# A minibinder for Rhodospirillum rubrum phosphopantetheine adenylyltransferase

The target was phosphopantetheine adenylyltransferase from Rhodospirillum rubrum.

Target sequence: MMPTERIAVYPGTFDPVTNGHLDIISRAARLVDRLTVGVAVNAGKGPLFSLEERVEMVRVAVDKLPTNGATITVVPFANLLMDFACAQGASMIFRGLRAISDFEYEFQMCGMNSRLNSKVETVFLMASERSQFISSRFVKEIGRLGGDIGGFVPAHVRDRLLDRFEEDAESA

Starting binder: SSSRALEALARFAAQPFSPEEARELLRRIAERVGNPELARRVDEVVEEMAKRNTRITIGQVMERLPDDFFREILRALLRR

Structure prediction before any mutation:
Amino acid sequence: MMPTERIAVYPGTFDPVTNGHLDIISRAARLVDRLTVGVAVNAGKGPLFSLEERVEMVRVAVDKLPTNGATITVVPFANLLMDFACAQGASMIFRGLRAISDFEYEFQMCGMNSRLNSKVETVFLMASERSQFISSRFVKEIGRLGGDIGGFVPAHVRDRLLDRFEEDAESA
Amino acid sequence: SSSRALEALARFAAQPFSPEEARELLRRIAERVGNPELARRVDEVVEEMAKRNTRITIGQVMERLPDDFFREILRALLRR
Repeated sequence: MMPTERIAVYPGTFDPVTNGHLDIISRAARLVDRLTVGVAVNAGKGPLFSLEERVEMVRVAVDKLPTNGATITVVPFANLLMDFACAQGASMIFRGLRAISDFEYEFQMCGMNSRLNSKVETVFLMASERSQFISSRFVKEIGRLGGDIGGFVPAHVRDRLLDRFEEDAESA
Repeated sequence: SSSRALEALARFAAQPFSPEEARELLRRIAERVGNPELARRVDEVVEEMAKRNTRITIGQVMERLPDDFFREILRALLRR
């Protein structure tokens, strides 16, 4: 009678999406029937890529992920994370943890979200050893130094990063 | 600057240290770079993090730095 679909949100700026993000996405998708990857409009630090570019890079990457029957969608959001999660029908918000010291920040966020809506749980997934310090910022800065970023991002993301670094160099 | 070297750097950046240990490691890097403003900013970040954390990582300190300082540390670590 009542459907008991398990629906979750995985939010981030994805500027750009990395293999670390995709590891979490694939593992989160195994735990639910539907996963919404929420791309934050407000990136805070002056993003390298536009919202449209970030969404597109995530969609291309997600389309290549093996599916175990879960539906994965990519949706931009600009409102409060809890309101977005509720609008998606989600009962869970996934967060990635890369190190123990990330926990203080995530604990504070978890407490705030709980006060806003107690029906939505925060679920933490630990980063794999290979993903423990793969952040978008780390990838961008290694790439600016000429390092080989091919192991940290999908090929389409690497190409977009290299193009953007060339554009920035031409403007200087 | 091989793929293996970058993975080792990433693992090192994720290693937990006491705030005192992290400060000492990052001060050595700032000395190699020759940038006293980097050293001052590292001290400020570590002091603030130490108020709430018994363990911190080099990567977490780096994430709290301006882009140019982040890059300077990366450059120094990749040279060994």

Every structure and binding outcome described here was predicted by computation, not measured.

## Binder helices 3 to 5

The first candidate was p.Glu63Trp. In binder helix 4, Glu63 hydrogen-bonded to target Ser135 and held target Arg137 through its backbone and a salt bridge. The variant was predicted to be a worse binder than the starting design. It could not be placed reliably, perhaps because a bulky, neutral indole could not replace the carboxylate.

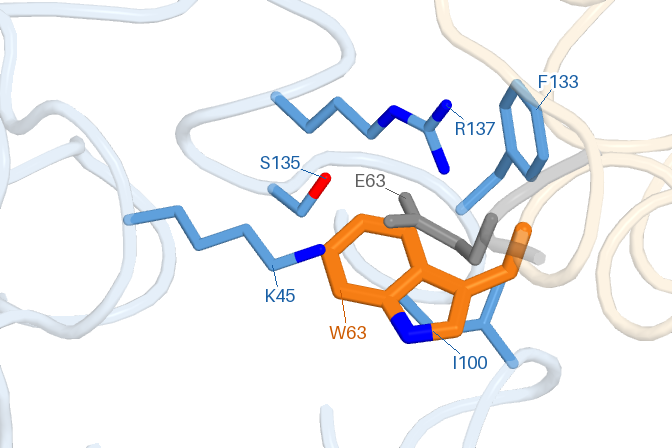
The p.Glu63Trp site near target Ser135 and Arg137, with the old side chain gray, the new one orange and target residues blue. In every panel, a dashed line is a polar contact in that particular model; only those that persist from model to model count as bonds in the text.

Next came p.Arg71Phe in helix 5, where the arginine paired with target Glu141, touched Leu145 and lay near the like-charged Arg144. With this mutation, the binder became far weaker in the prediction. No dependable pose emerged; the salt bridge probably mattered more than any relief from repulsion.

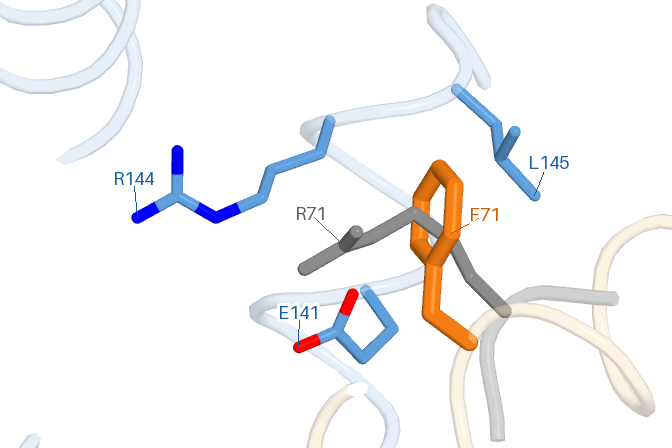
The p.Arg71Phe site with target Glu141, Arg144 and Leu145.

The mutation p.Gly59Ala changed a helix 4 residue that only grazed target Phe133. Predicted binding improved, and this became the running best. Ala59 rested against target Phe138, as did binder Met62, although Leu74 lost that contact. The methyl likely filled a small gap while steadying the helix.

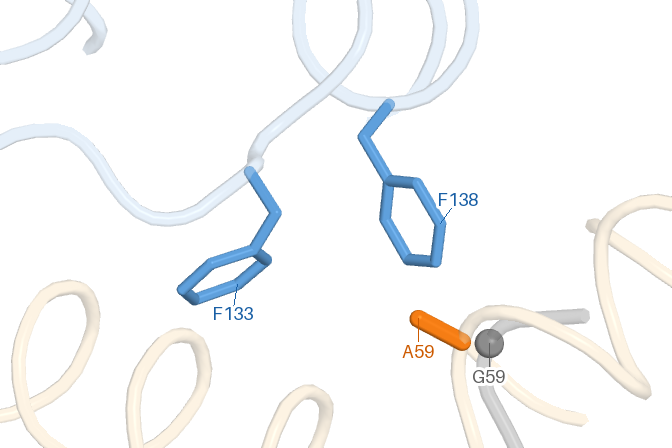
The p.Gly59Ala site with target Phe133 and Phe138.

In p.Arg52Leu/p.Arg55Tyr, the first arginine, in helix 3, had formed a salt bridge with target Glu104, while the second, in the following loop, brushed Ser101. The pair was predicted to leave the binder sticking about as before. Leu52 hardly reached the target, Tyr55 found no lasting partner, and binder Glu63 lost its salt bridge. The link to target Glu104 seemed dispensable.

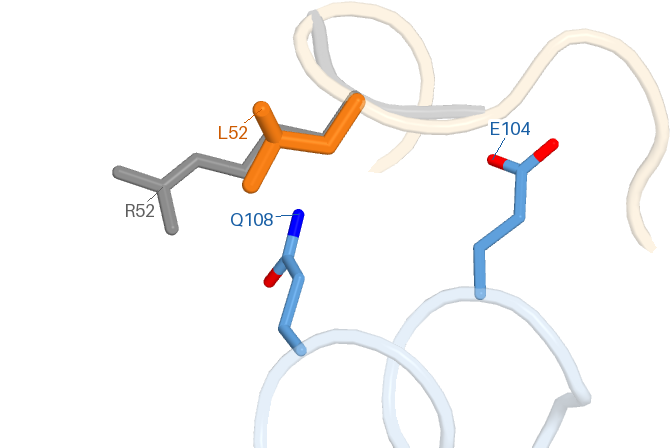
The p.Arg52Leu site with target Glu104 and Gln108, the old binder laid onto the new pose.

The candidate p.Glu63Asn/p.Leu65Ala altered two residues whose backbones bonded to target Arg137; Glu63 also supplied its salt bridge and touched target Ser135 and Phe138. Computationally, it bound very unfavorably compared with the running best. Its placement was uncertain. Losing the longer, acidic side chain was a plausible cause, but the loop mutation at 65 may have contributed.

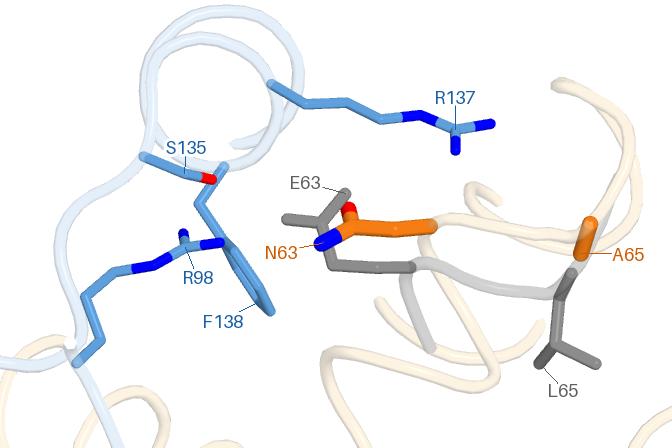
The p.Glu63Asn/p.Leu65Ala sites with target Ser135, Arg137 and Phe138.

## Helix 1, helix 4 and the loops

In p.Ala14Asn/p.Pro16Glu, the helix 1 alanine had leaned on target Phe133, and the loop proline had no consistent partner. This variant was a better predicted binder than the running best, and both mutations were kept. Asn14 hydrogen-bonded to the backbone of target Phe133, while Glu16 lay against Ala99 and Ile100 and bonded to the backbone of Ile100 and Ser101. Satisfying exposed main-chain groups probably helped, though neither mutation was tested alone.

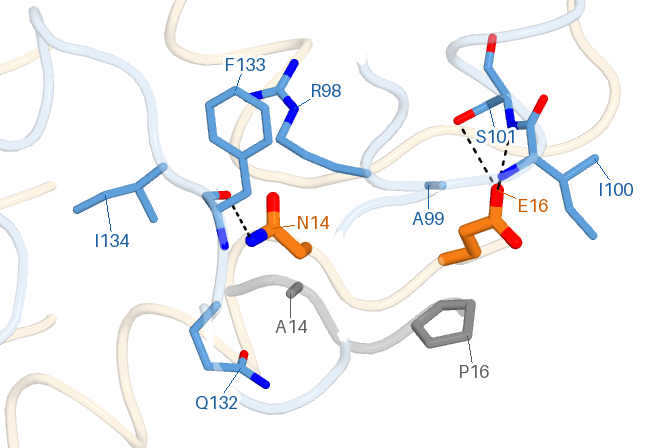
The p.Ala14Asn/p.Pro16Glu sites with target Ala99, Ile100, Ser101 and Phe133.

Then p.Asn14Phe/p.Arg64Val replaced that asparagine, bonded to target Phe133, and a helix 4 arginine that skimmed target Arg137. Once both were introduced, the modelled binding became weaker. Phe14 met target Arg98 and Ile134, and Val64 stayed marginal. Nonpolar contact may have been a poor trade for the hydrogen bond, although valine is also a weaker helix former.

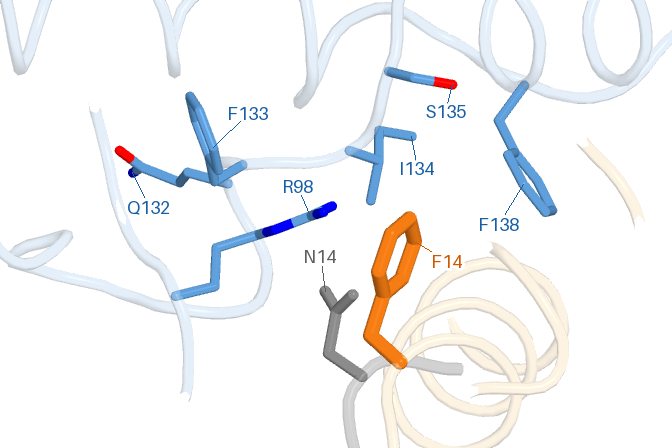
The p.Asn14Phe site with target Arg98, Phe133 and Ile134.

The pair p.Glu7Met/p.Ile56Ala changed a helix 1 residue just reaching target Phe152 and a loop residue just reaching target Ser101. Predicted binding was essentially unaffected, so the running best stood. Met7 settled against target Gln132 and Phe152, and binder Asn53 and Thr54 gained hydrogen bonds. The contacts did not explain why this brought no gain.

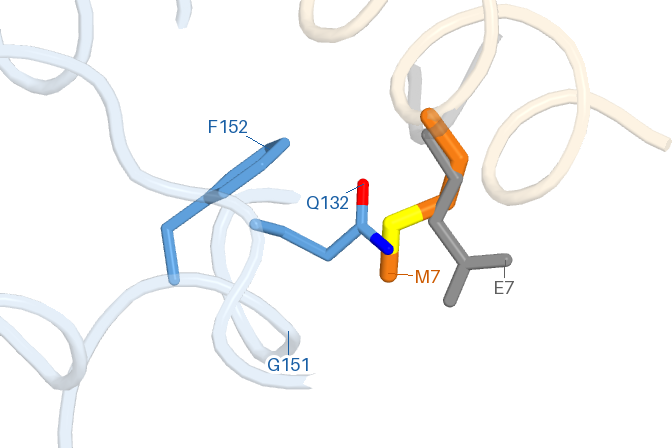
The p.Glu7Met site with target Gln132 and Phe152.

With p.Glu16Thr/p.Leu78Gln, the residues replaced were the glutamate bonded to the backbone of target Ile100 and Ser101 and a helix 5 leucine at the edge of target Leu145. Put simply, the binder was expected to stick less tightly. Thr16 lost steady contact, and Gln78 only brushed target Leu145 and Gly147. Threonine was probably too short, though a polar residue at 78 could share the blame.

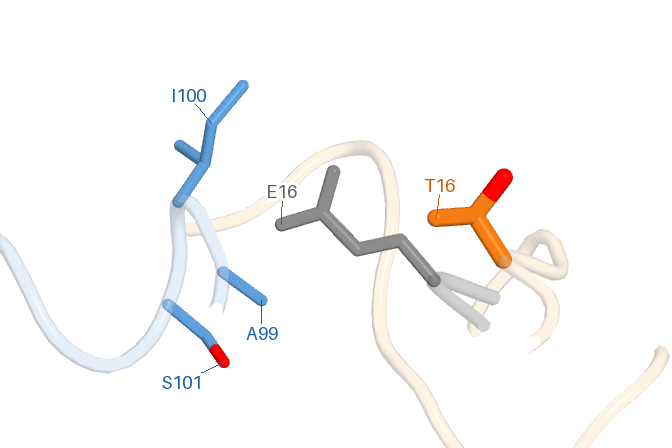
The p.Glu16Thr site with target Ala99, Ile100 and Ser101.

Next, p.Ala59Met/p.Leu65Tyr enlarged the alanine against target Phe138 and the leucine whose backbone bonded to target Arg137. In the computation, this binder compared very poorly with the running best. Met59 spread across target Ile134, Ser135 and Phe138, while Tyr65 kept the backbone bond. Methionine may have crowded a space suited to a methyl, or tyrosine may have disturbed the loop.

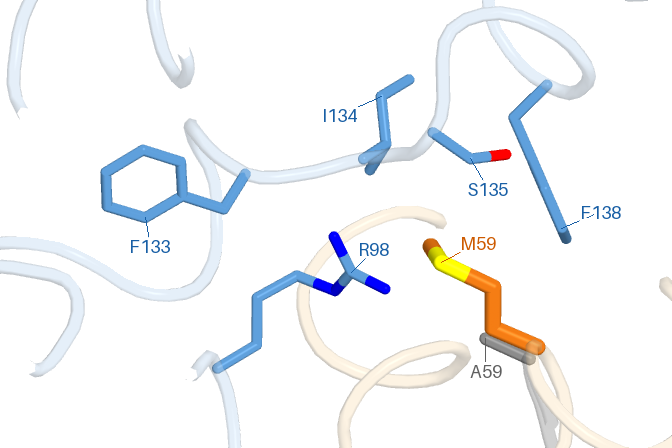
The p.Ala59Met site with target Ile134, Ser135 and Phe138.

In helix 1, p.Leu6Thr/p.Ala10Val replaced a leucine touching target Ile142, Gly147, Asp148 and Phe152, and an alanine scarcely reaching Ile134 and Phe152. The variant was predicted to bind better and became the running best. Thr6 retained target Ile142 and Phe152 and hydrogen-bonded to the Asp148 backbone, while Val10 sat against Ile134 and Phe152. Binder Ser3 also reached target Asp148, and Asn14 bonded to the target's Arg130 backbone. Shrinking one side chain while growing its neighbor probably seated the helix better.

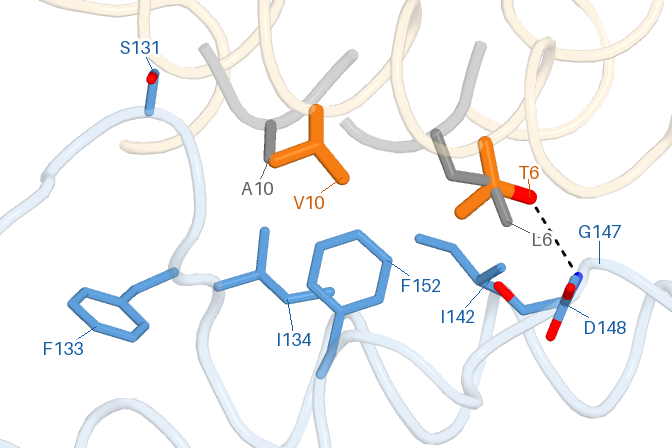
The p.Leu6Thr/p.Ala10Val sites with target Ile134, Ile142, Asp148 and Phe152.

## Helix 5, position 6 and the loop after helix 3

The candidate p.Ala76Glu/p.Leu78Met changed a helix 5 alanine with no regular target contact and the leucine now resting on target Leu145. The modelled binder became neither tighter nor weaker, and the pair was not kept. Glu76 stayed clear of the target, and Met78 preserved the Leu145 contact, suggesting that either nonpolar side chain served.

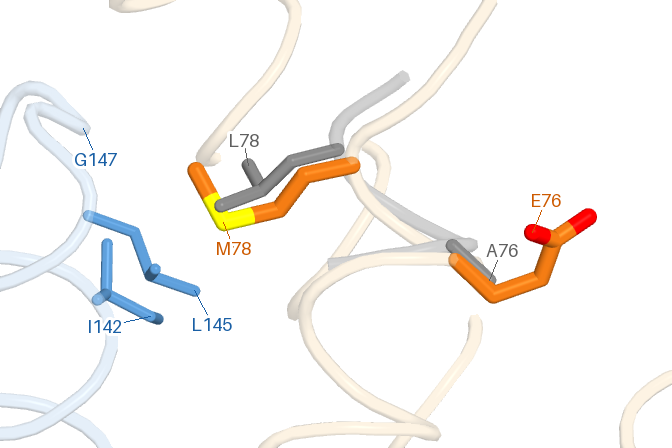
The p.Ala76Glu/p.Leu78Met sites with target Ile142, Leu145 and Gly147.

The mutation p.Thr6Trp replaced the threonine that touched target Ile142 and Phe152 and bonded to the Asp148 backbone. Predicted binding suffered. Trp6 touched target Ile142 and Gly147 but lost Phe152 and the hydrogen bond, and binder Ser3, Glu63 and Leu78 each lost an interaction. The indole was likely too large for this corner.

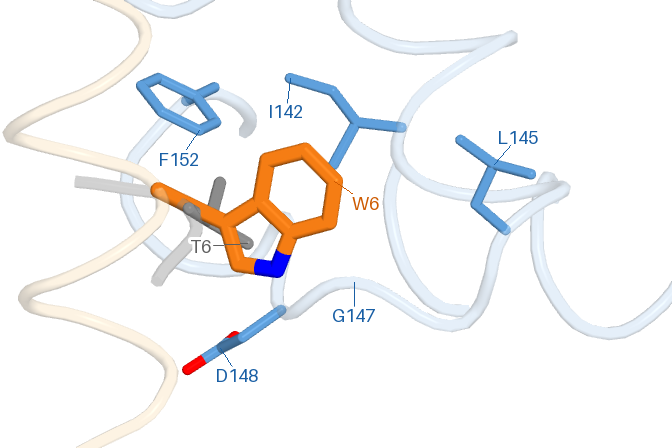
The p.Thr6Trp site with target Ile142, Gly147, Asp148 and Phe152.

In p.Arg75Lys, the helix 5 arginine had lain against target Leu145. The binder was expected to hold on much as before, and the running best stayed. Lys75 made the same contact, presumably because both residues offer an aliphatic stalk.

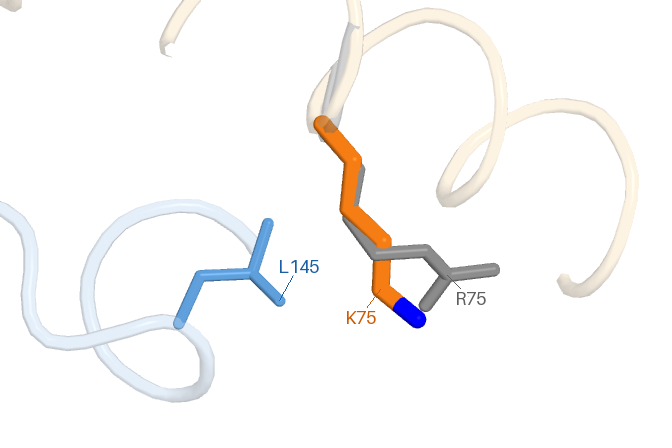
The p.Arg75Lys site with target Leu145.

The pair p.Asn53Pro/p.Phe69Ile changed a loop asparagine grazing target Ser101 and Glu104 and a helix 5 phenylalanine with no steady target partner. Computationally, it bound less favorably than the running best. Neither new residue engaged the target, although binder Thr54 and Arg55 gained contacts. The interface offered no clear explanation; the loop's shape or the binder's own packing may have suffered.

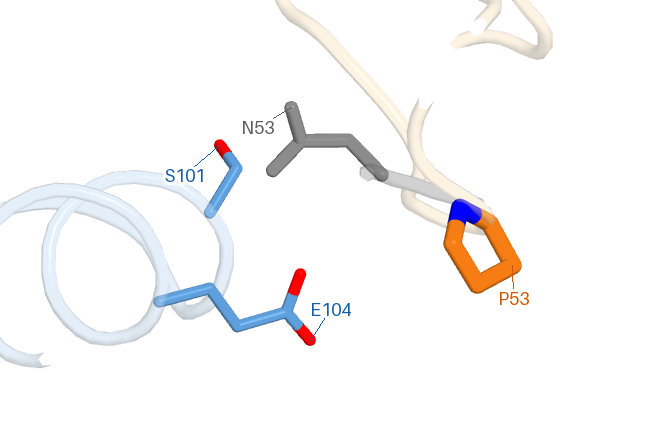
The p.Asn53Pro site with target Ser101 and Glu104.

With p.Leu74Val/p.Leu78Met, two helix 5 leucines changed: Leu74 touched target Phe138, Glu141, Ile142 and Leu145, and Leu78 touched Leu145. The variant was predicted to be about as good as the running best and was not adopted. Val74 kept the same partners, Met78 shifted to target Ile142, and binder Ala13 reached target Phe138. The patch seemed tolerant of modest nonpolar swaps.

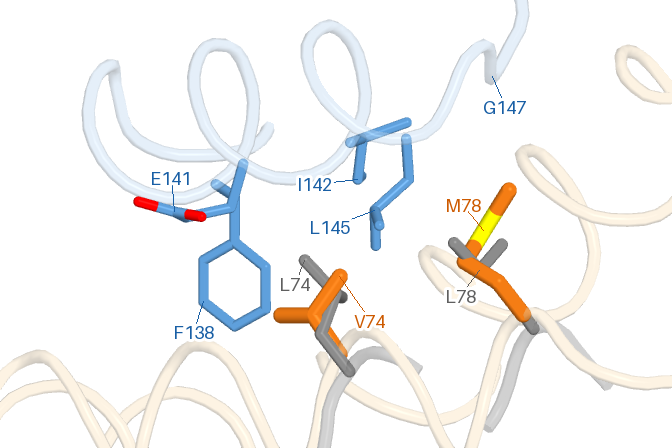
The p.Leu74Val/p.Leu78Met sites with target Phe138, Glu141, Ile142 and Leu145.

The loop mutation p.Ile56Glu replaced a residue in glancing contact with target Ser101. Once it was introduced, the binder became weaker in the model. Glu56 lay against that serine, while binder Met62 lost its backbone bond to target Arg137. Since alanine had been tolerated here alongside another mutation, the added charge, near target Asp102 and Glu104, was a likelier cause than lost bulk.

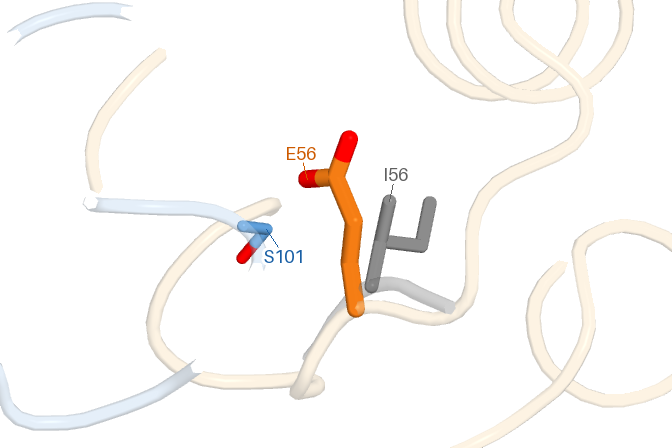
The p.Ile56Glu site with target Ser101.

On its own, p.Leu74Val shortened the leucine touching target Phe138, Glu141, Ile142 and Leu145. Predicted binding was about unchanged, and the running best stood. Val74 lost only Phe138, which binder Ala13 picked up, perhaps in compensation.

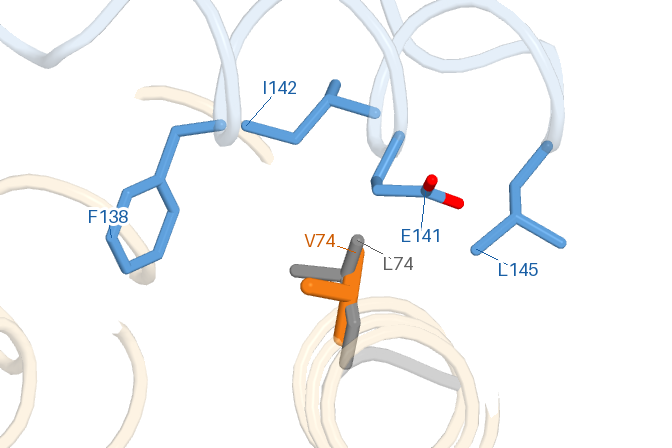
The p.Leu74Val site with target Phe138, Glu141, Ile142 and Leu145.

## The interface as a whole

The best design carried p.Leu6Thr/p.Ala10Val/p.Ala14Asn/p.Pro16Glu/p.Gly59Ala. It was predicted to bind far better than the start, with a confidently modelled interface.

Final binder: SSSRATEALVRFANQEFSPEEARELLRRIAERVGNPELARRVDEVVEEMAKRNTRITIAQVMERLPDDFFREILRALLRR

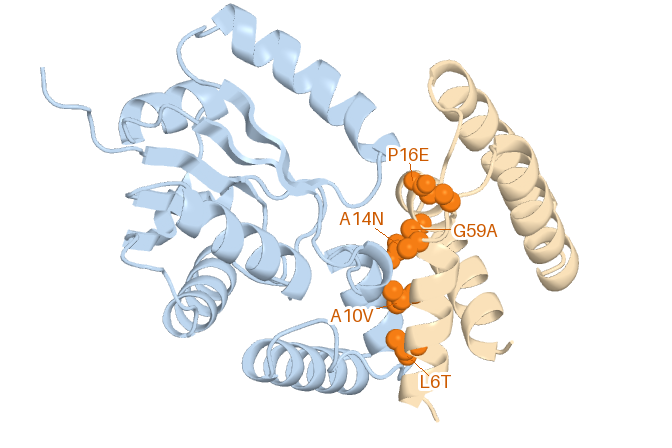
The final complex, with the target pale blue, the binder pale orange and side chains that differ from the start as orange spheres.

The predictions favored a binder that covered the target's nonpolar Ile134, Phe138, Ile142, Leu145 and Phe152 with well-fitted side chains. In the binder, that meant alanine at 59, threonine at 6 together with valine at 10, leucine or valine at 74, and leucine or methionine at 78. Binder Leu9, Met62 and Phe70 also covered target Phe138 but were never varied.

Around this patch, the models favored an acid at binder position 63 facing target Arg137, arginine at 71 facing target Glu141, and asparagine at 14 bonding to the target backbone. Glu16 belonged to the favored combination, although it was not among the final model's contacts.

The changes to avoid, by these predictions, were aromatic replacements at binder positions 6, 63 and 71 and an acid at 56. Bulk at 14 or 59 and replacing Leu65 also looked risky, though these were tested only in pairs.